Student: The target is alpha-galactosidase from fabids, possibly just one domain: MVWAGPLSGSRLAVVLWNRCSVASTITTDWNVLGLKPNTSVSVRDLWLHEDVEGDAVSSFGAEVDPHDCKMFIFTPVATSRAEM

The starting nanobody, numbered sequentially along its chain, is: QVQLQESGGGLVQPGGSLRLSCSASGSIFSILSMGWYRQALGKQRELVANIYFNGDIEYIDSVKGRFTISRDNAKNMVYLQMNSLKPEDTAVYFCNARAISSEGFGEIGSYWGQGTQVTVSS

Predicted starting complex, target first:
């Protein structure tokens, strides 16, 4: 289960929700979120108060405990250095 | 649920112009992206233009410079201005949105209109 909410500055709040009784990796992709394919996204883990190392491209996932969730802030990099 | 309704299709001569409109209505919490796809007879549906969540716009190469997509977020509308139309632009044009319905669990959905026919004939 994936929830997203728009934030200022073209950011998204994203919740990865595990409704199962077993820990599993919950994944989302840019098609689902309405982001352009191959957009680089900086991810901040709100439970850990830290940035995820490296940008995510096209998809992101995290392991979530049973009946729990994790919340992230996705910050898309501007169409990556398009040839300005 | 979220419903999309297209309008503005029709018959036009080569070199002519049409403006397509699409309205999104229903139980809408948020619209993440809106765009246009087309399907010509006997072919697969293909992207024409899309406005992504962060404002990025994409066009398929064959329409660049001739088509312009725009969006009115306050009205949940998306538009496609089609200029310099060619016979190869003939197709059914579909509106698509990635949206969160205000019903149910807040899942992100992909919603499609019924399509509007655009015919460009000499």
């Amino acid at each position: 289960m994936v929830w997203a909410g728009p934030l200022s500055g073209s950011r998204l709040a994203v919740v990865l929700w595990n409704r199962c009784s077993v820990a599993s990796t919950i994944t989302t992709d840019w098609n689902v979120l309405g982001l352009k394919p191959n957009t680089s996204v900086s991810v901040r883990d709100l439970w850990l108060h830290e940035d995820v190392e490296g940008d995510a491209v096209s998809s992101f996932g995290a392991e979530v405990d049973p009946h729990d969730c994790k919340m992230f802030i996705f910050t898309p990099v501007a169409t990556s250095r398009a040839e300005m | 649920q979220v419903q999309l309704q297209e309008s503005g299709g029709g018959l036009v001569q080569p070199g002519g112009s049409l403006r397509l409109s699409c309205s999104a209505s229903g139980s809408i919490f948020s619209i993440l992206s809106m765009g246009w796809y087309r399907q010509a007879l006997g072919k697969q549906r293909e992207l024409v233009a899309n406005i992504y969540f962060n404002g990025d716009i994409e066009y398929i190469d064959s329409v660049k410079g001739r088509f312009t997509i725009s969006r009115d977020n306050a009205k949940n509308m998306v538009y496609l201005q089609m200029n310099s139309l060619k016979p190869e632009d003939t197709a059914v044009y579909f509106c698509n949105a990635r949206a969160i319905s205000s019903e149910g669990f807040g899942e992100i959905g992909s919603y499609w209109g019924q399509g509007t026919q655009v015919t460009v004939s000499s």

Tutor: All structures and binding effects here are model predictions, and experiments might show otherwise.

Student: The starting binder has no reliable pose, so its S30 and Y52 have no known partners. Briefly: S30K+Y52R and binding?

Tutor: Predicted to impair it. This variant doesn't settle on the target either, so contacts can't explain why.

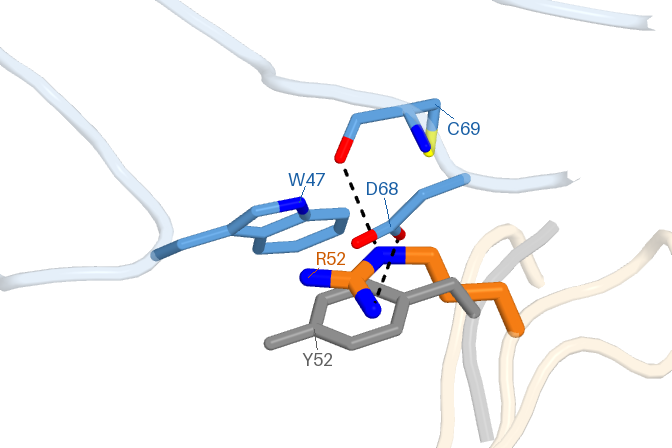
Y52R near target W47, D68 and C69, with the old binder overlaid on the new pose; in close-ups, old side chains are gray, new ones orange and target residues blue. Throughout, dashed lines are the polar contacts of just the one model drawn; some don't hold up in repeat predictions, and the text doesn't count them.

Student: R98 and I108, in CDR3, also lack defined contacts. With R98K+I108P, is binding tightened or loosened?

Tutor: Tightened, the model suggests, and this becomes the parent sequence. A clear pose emerges, with K98 against target N31 and G34, and P108 against V2, W3, A4, V32 and L33. Proline may stiffen the loop over this largely nonpolar patch, though either change could be responsible.

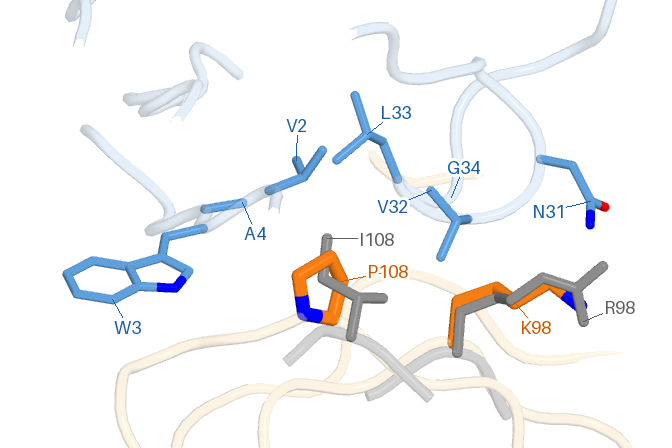
R98K+I108P with target V2, W3, A4 and N31 to G34.

Student: Binder L32 rests on target L33, while I57 has no consistent partner. How would L32S+I57W fare against the parent sequence?

Tutor: Likely far worse, with no dependable pose. Serine may give up a useful leucine-to-leucine contact, but the bulky tryptophan could also interfere.

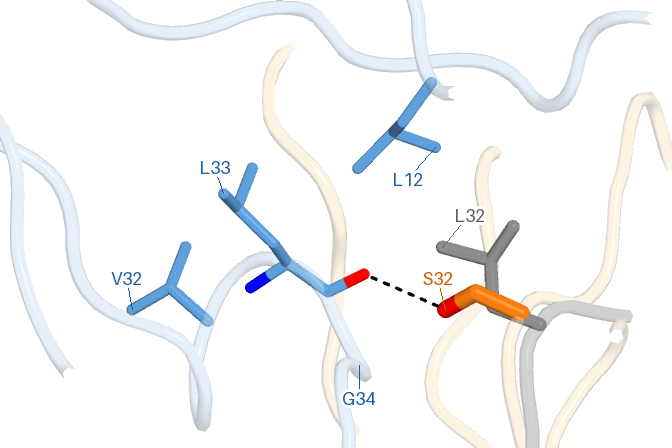
L32S with target L12, V32, L33 and G34.

Student: Binder Y52 lies along target L35, K36 and P37, and I100 meets A4. Does Y52G+I100Y reduce affinity?

Tutor: Yes, predicted affinity drops sharply, and the pose becomes uncertain. Glycine removes a broad aromatic surface, while tyrosine may crowd A4.

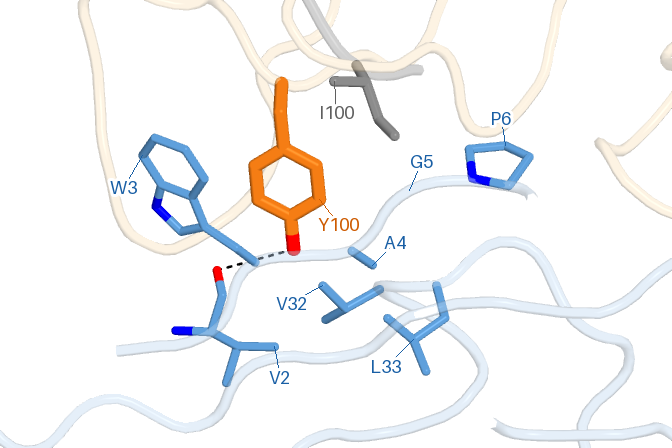
I100Y with target V2 to P6, V32 and L33.

Student: Binder S33 sits against target G34. Your verdict on S33A: help, hindrance or neither?

Tutor: A predicted hindrance. Alanine only grazes G34. Binder L32, Y52 and N54 gain contacts, but F53 loses its backbone hydrogen bond to G34, Y52 leaves P37, and P108 leaves A4. The serine hydroxyl may help keep the loops aligned.

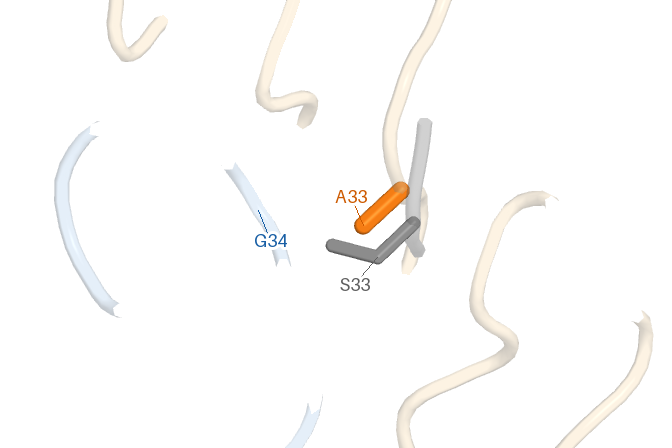
S33A beside target G34.

Student: Near S33 and its partner G34, binder F53 contacts target P6, S10, R11, L12 and L35, besides that hydrogen bond. What does S33R+F53Y do to binding?

Tutor: Impairs it, in the prediction, leaving no trustworthy pose. Arginine may be too large beside G34, or tyrosine's hydroxyl may be awkward to bury.

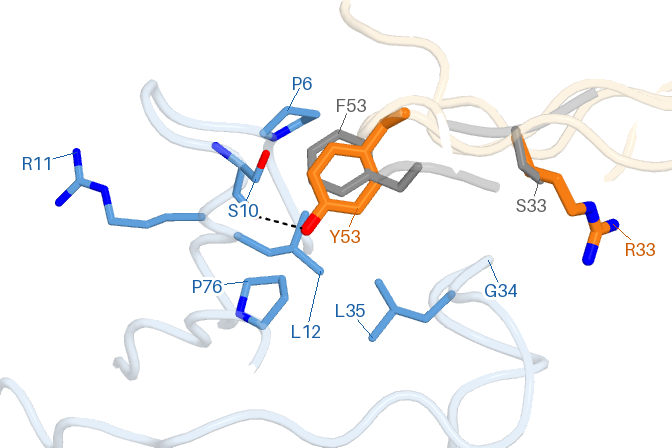
S33R+F53Y with target P6, S10 to L12, G34 and L35.

Student: Binder F29 brushes target P6, and G106 forms a backbone hydrogen bond with A4. Does F29V+G106S tighten or loosen binding?

Tutor: Loosens it greatly, by the look of the model, which finds no settled pose. Glycine may permit a backbone shape that serine disfavors, though losing F29's ring could also disturb CDR1.

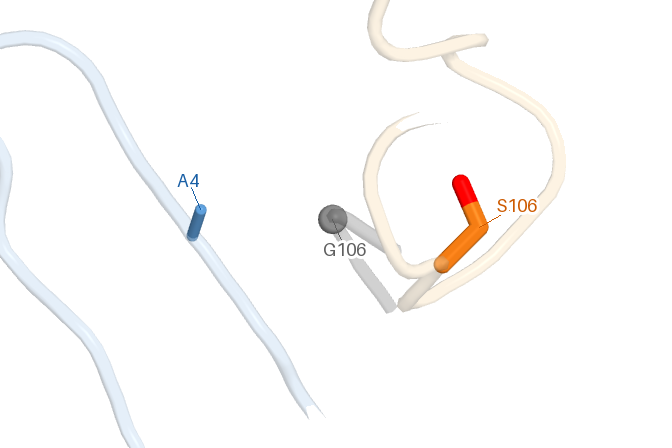
G106S beside target A4, with the variant overlaid on the earlier pose.

Student: N54, in CDR2, only just reaches target S10. Were the binder to carry N54F, how would it fare?

Tutor: Likely better, so it becomes the parent sequence. The ring nestles against target S10, L35, T39, V41 and P76, probably covering nonpolar surface that asparagine leaves exposed. Binder L32 gains P6 and D56 gains K36, while F53 loses S10 and P108 loses W3.

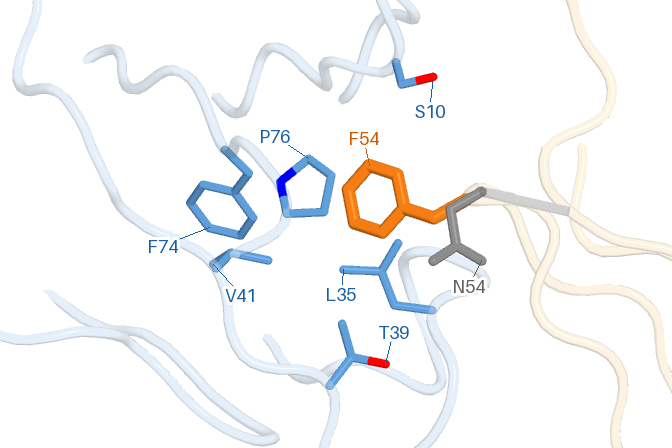
N54F with target S10, L35, T39, V41, F74 and P76.

Student: With F54 occupying that patch, does F54A reduce affinity?

Tutor: Yes, computed affinity falls. Alanine merely skims target S10 and P76; binder F53 regains S10, and L32 loses P6. Being nonpolar seems insufficient without the size to reach L35 and V41.

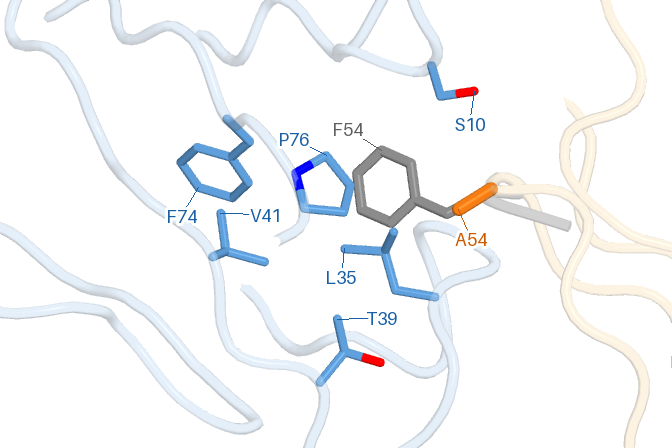
F54A with target S10, L35, T39, V41, F74 and P76.

Student: Binder F53 touches target P6, R11, L12 and L35 and bonds to G34, while K98 touches N31 and G34. Is F53I+K98Y a help or a hindrance?

Tutor: A large predicted hindrance. I53 keeps P6, L35 and the backbone bond, but no longer reaches R11 or L12. Y98 lies on N31 and V32. Binder F54 trades T39 and V41 for R11, and S33 loses G34. The smaller isoleucine or the bulkier tyrosine may shift CDR2 out of place.

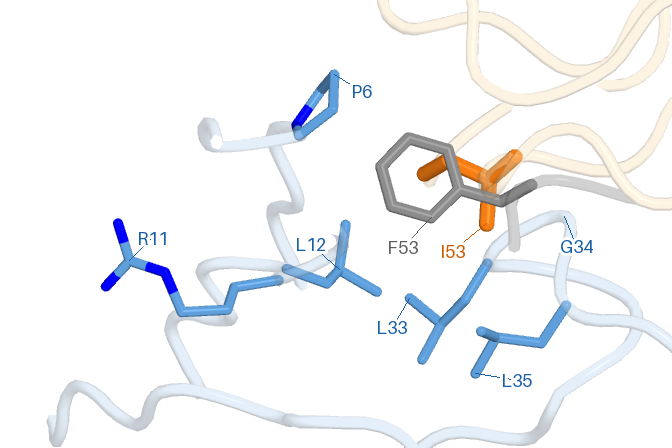
F53I with target P6, R11, L12 and L33 to L35.

Student: Binder E58 leans on target K36. Briefly: E58V and binding?

Tutor: Essentially no predicted effect, and the parent sequence stays. Valine also touches K36, suggesting that this contact doesn't need a negative charge.

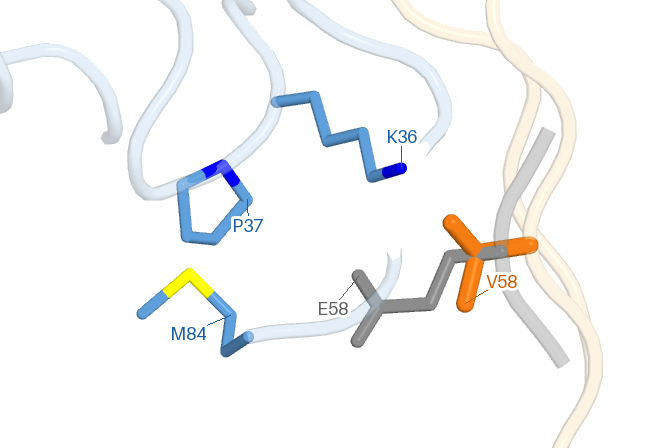
E58V with target K36, P37 and M84.

Student: Binder D56 also meets K36, and E107 lightly touches target M1, V2 and W3. With D56Y+E107D, is binding tighter or looser?

Tutor: Much looser, as modelled, with no clear pose. Tyrosine removes a charge beside the lysine and aspartate shortens a CDR3 side chain; either might matter.

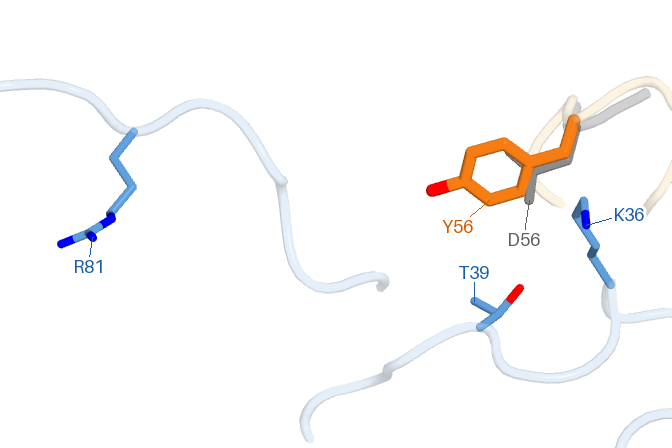
D56Y with target K36, T39 and R81.

Student: Binder F54 still covers the patch around target L35 and V41, and K98 meets N31 and G34. How would F54M+K98L compare?

Tutor: Likely on par, so the parent sequence is kept. M54 retains L35, V41 and P76, while L98 grazes N31, V32 and G34. Binder F53 regains S10, but S33, I100 and P108 lose G34, A4 and V32 respectively. Methionine seems long and greasy enough to replace the ring, although the changes could offset each other.

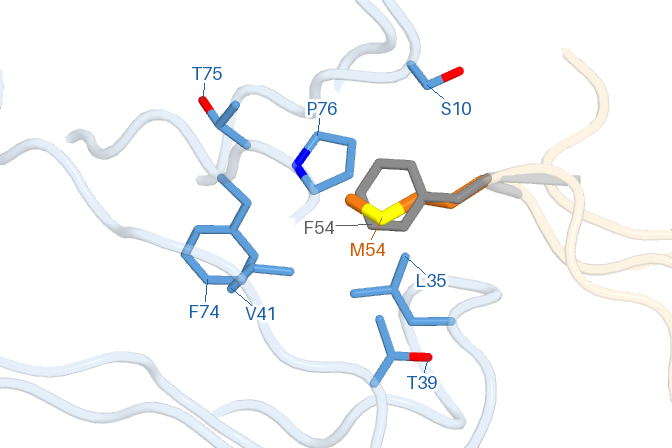
F54M with target S10, L35, T39, V41 and F74 to P76.

Student: Binder S30 contacts target P6, and F105 hardly reaches W3. Does S30A+F105W reduce affinity?

Tutor: No, it raises predicted affinity and becomes the parent sequence. A30 keeps P6, though L32 loses it. W105 spreads across target A4, G5, L7, A13, V15 and M71. Burying its broad ring on these mostly hydrophobic strand residues plausibly explains the gain, but A30 may contribute.

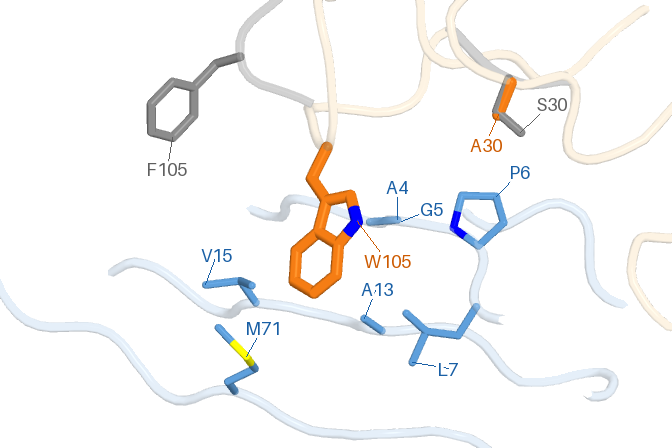
S30A+F105W with target A4 to L7, A13, V15 and M71, the old binder overlaid on the new pose.

Student: Binder E107 still just brushes target M1, V2 and W3. Your verdict on E107D alone?

Tutor: A hindrance, the model says. Aspartate makes the same faint contacts and L32 regains P6, but W105 loses A4, G5 and L7. The shorter side chain may alter how CDR3 presents the tryptophan.

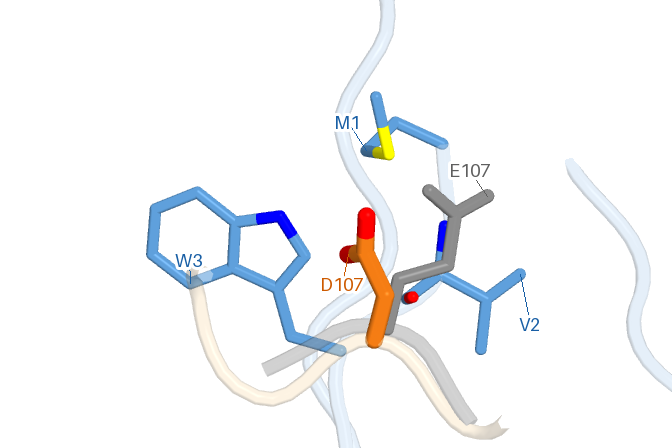
E107D with target M1, V2 and W3.

Student: W105 covers the target patch that includes L7, V15 and M71. What does W105Y do to binding?

Tutor: It's predicted to impair it. Tyrosine leaves that patch and only skims W3, much as phenylalanine does. A single ring appears too small to take tryptophan's place.

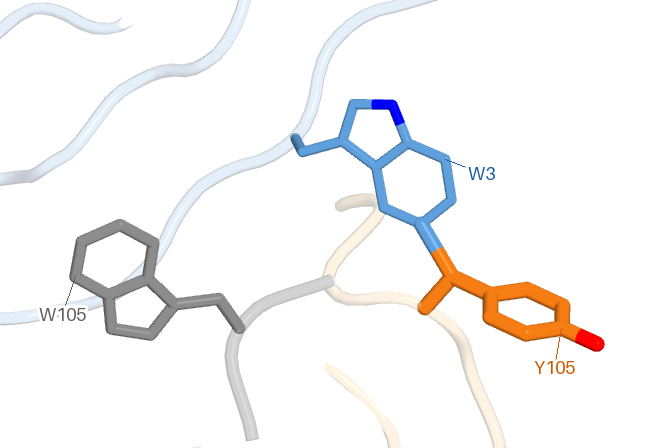
W105Y near target W3, with the old binder overlaid on the new pose.

Student: Which design comes out best?

Tutor: The one carrying S30A+N54F+R98K+F105W+I108P, with a confident modelled interface and far better predicted binding than the start: QVQLQESGGGLVQPGGSLRLSCSASGSIFAILSMGWYRQALGKQRELVANIYFFGDIEYIDSVKGRFTISRDNAKNMVYLQMNSLKPEDTAVYFCNAKAISSEGWGEPGSYWGQGTQVTVSS

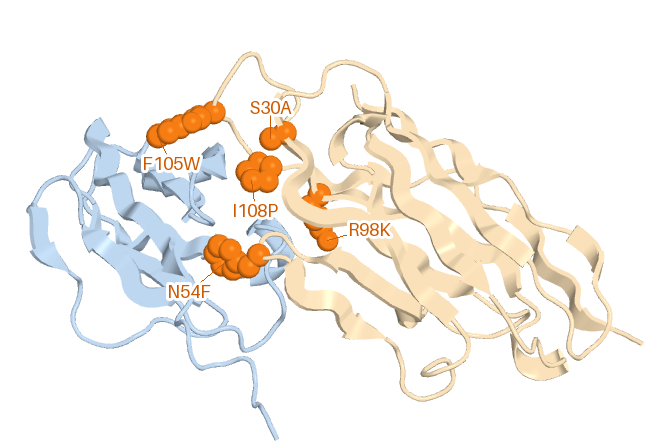
The final complex, with the target pale blue, the binder pale orange and side chains that differ from the start as orange spheres.

Student: What does this target want from a binder?

Tutor: The predictions favor large hydrophobic side chains on two target patches: tryptophan at binder position 105 over L7, A13, V15 and M71, and phenylalanine, or perhaps methionine, at 54 over L35, V41 and P76. Backbone hydrogen bonds join binder F53 to G34 and G106 to A4. Small, polar S33 and full-length E107 appear to support this arrangement, while position 58 tolerates valine.

Paired changes, which are less conclusive, favor keeping aromatic Y52 and F53, aliphatic L32 and I100, acidic D56, flexible G106, and P108 with K98, which hydrogen-bonds to target N31 in the final model. The predictions argue against small side chains at 54, single rings at 105, alanine at 33 and aspartate at 107.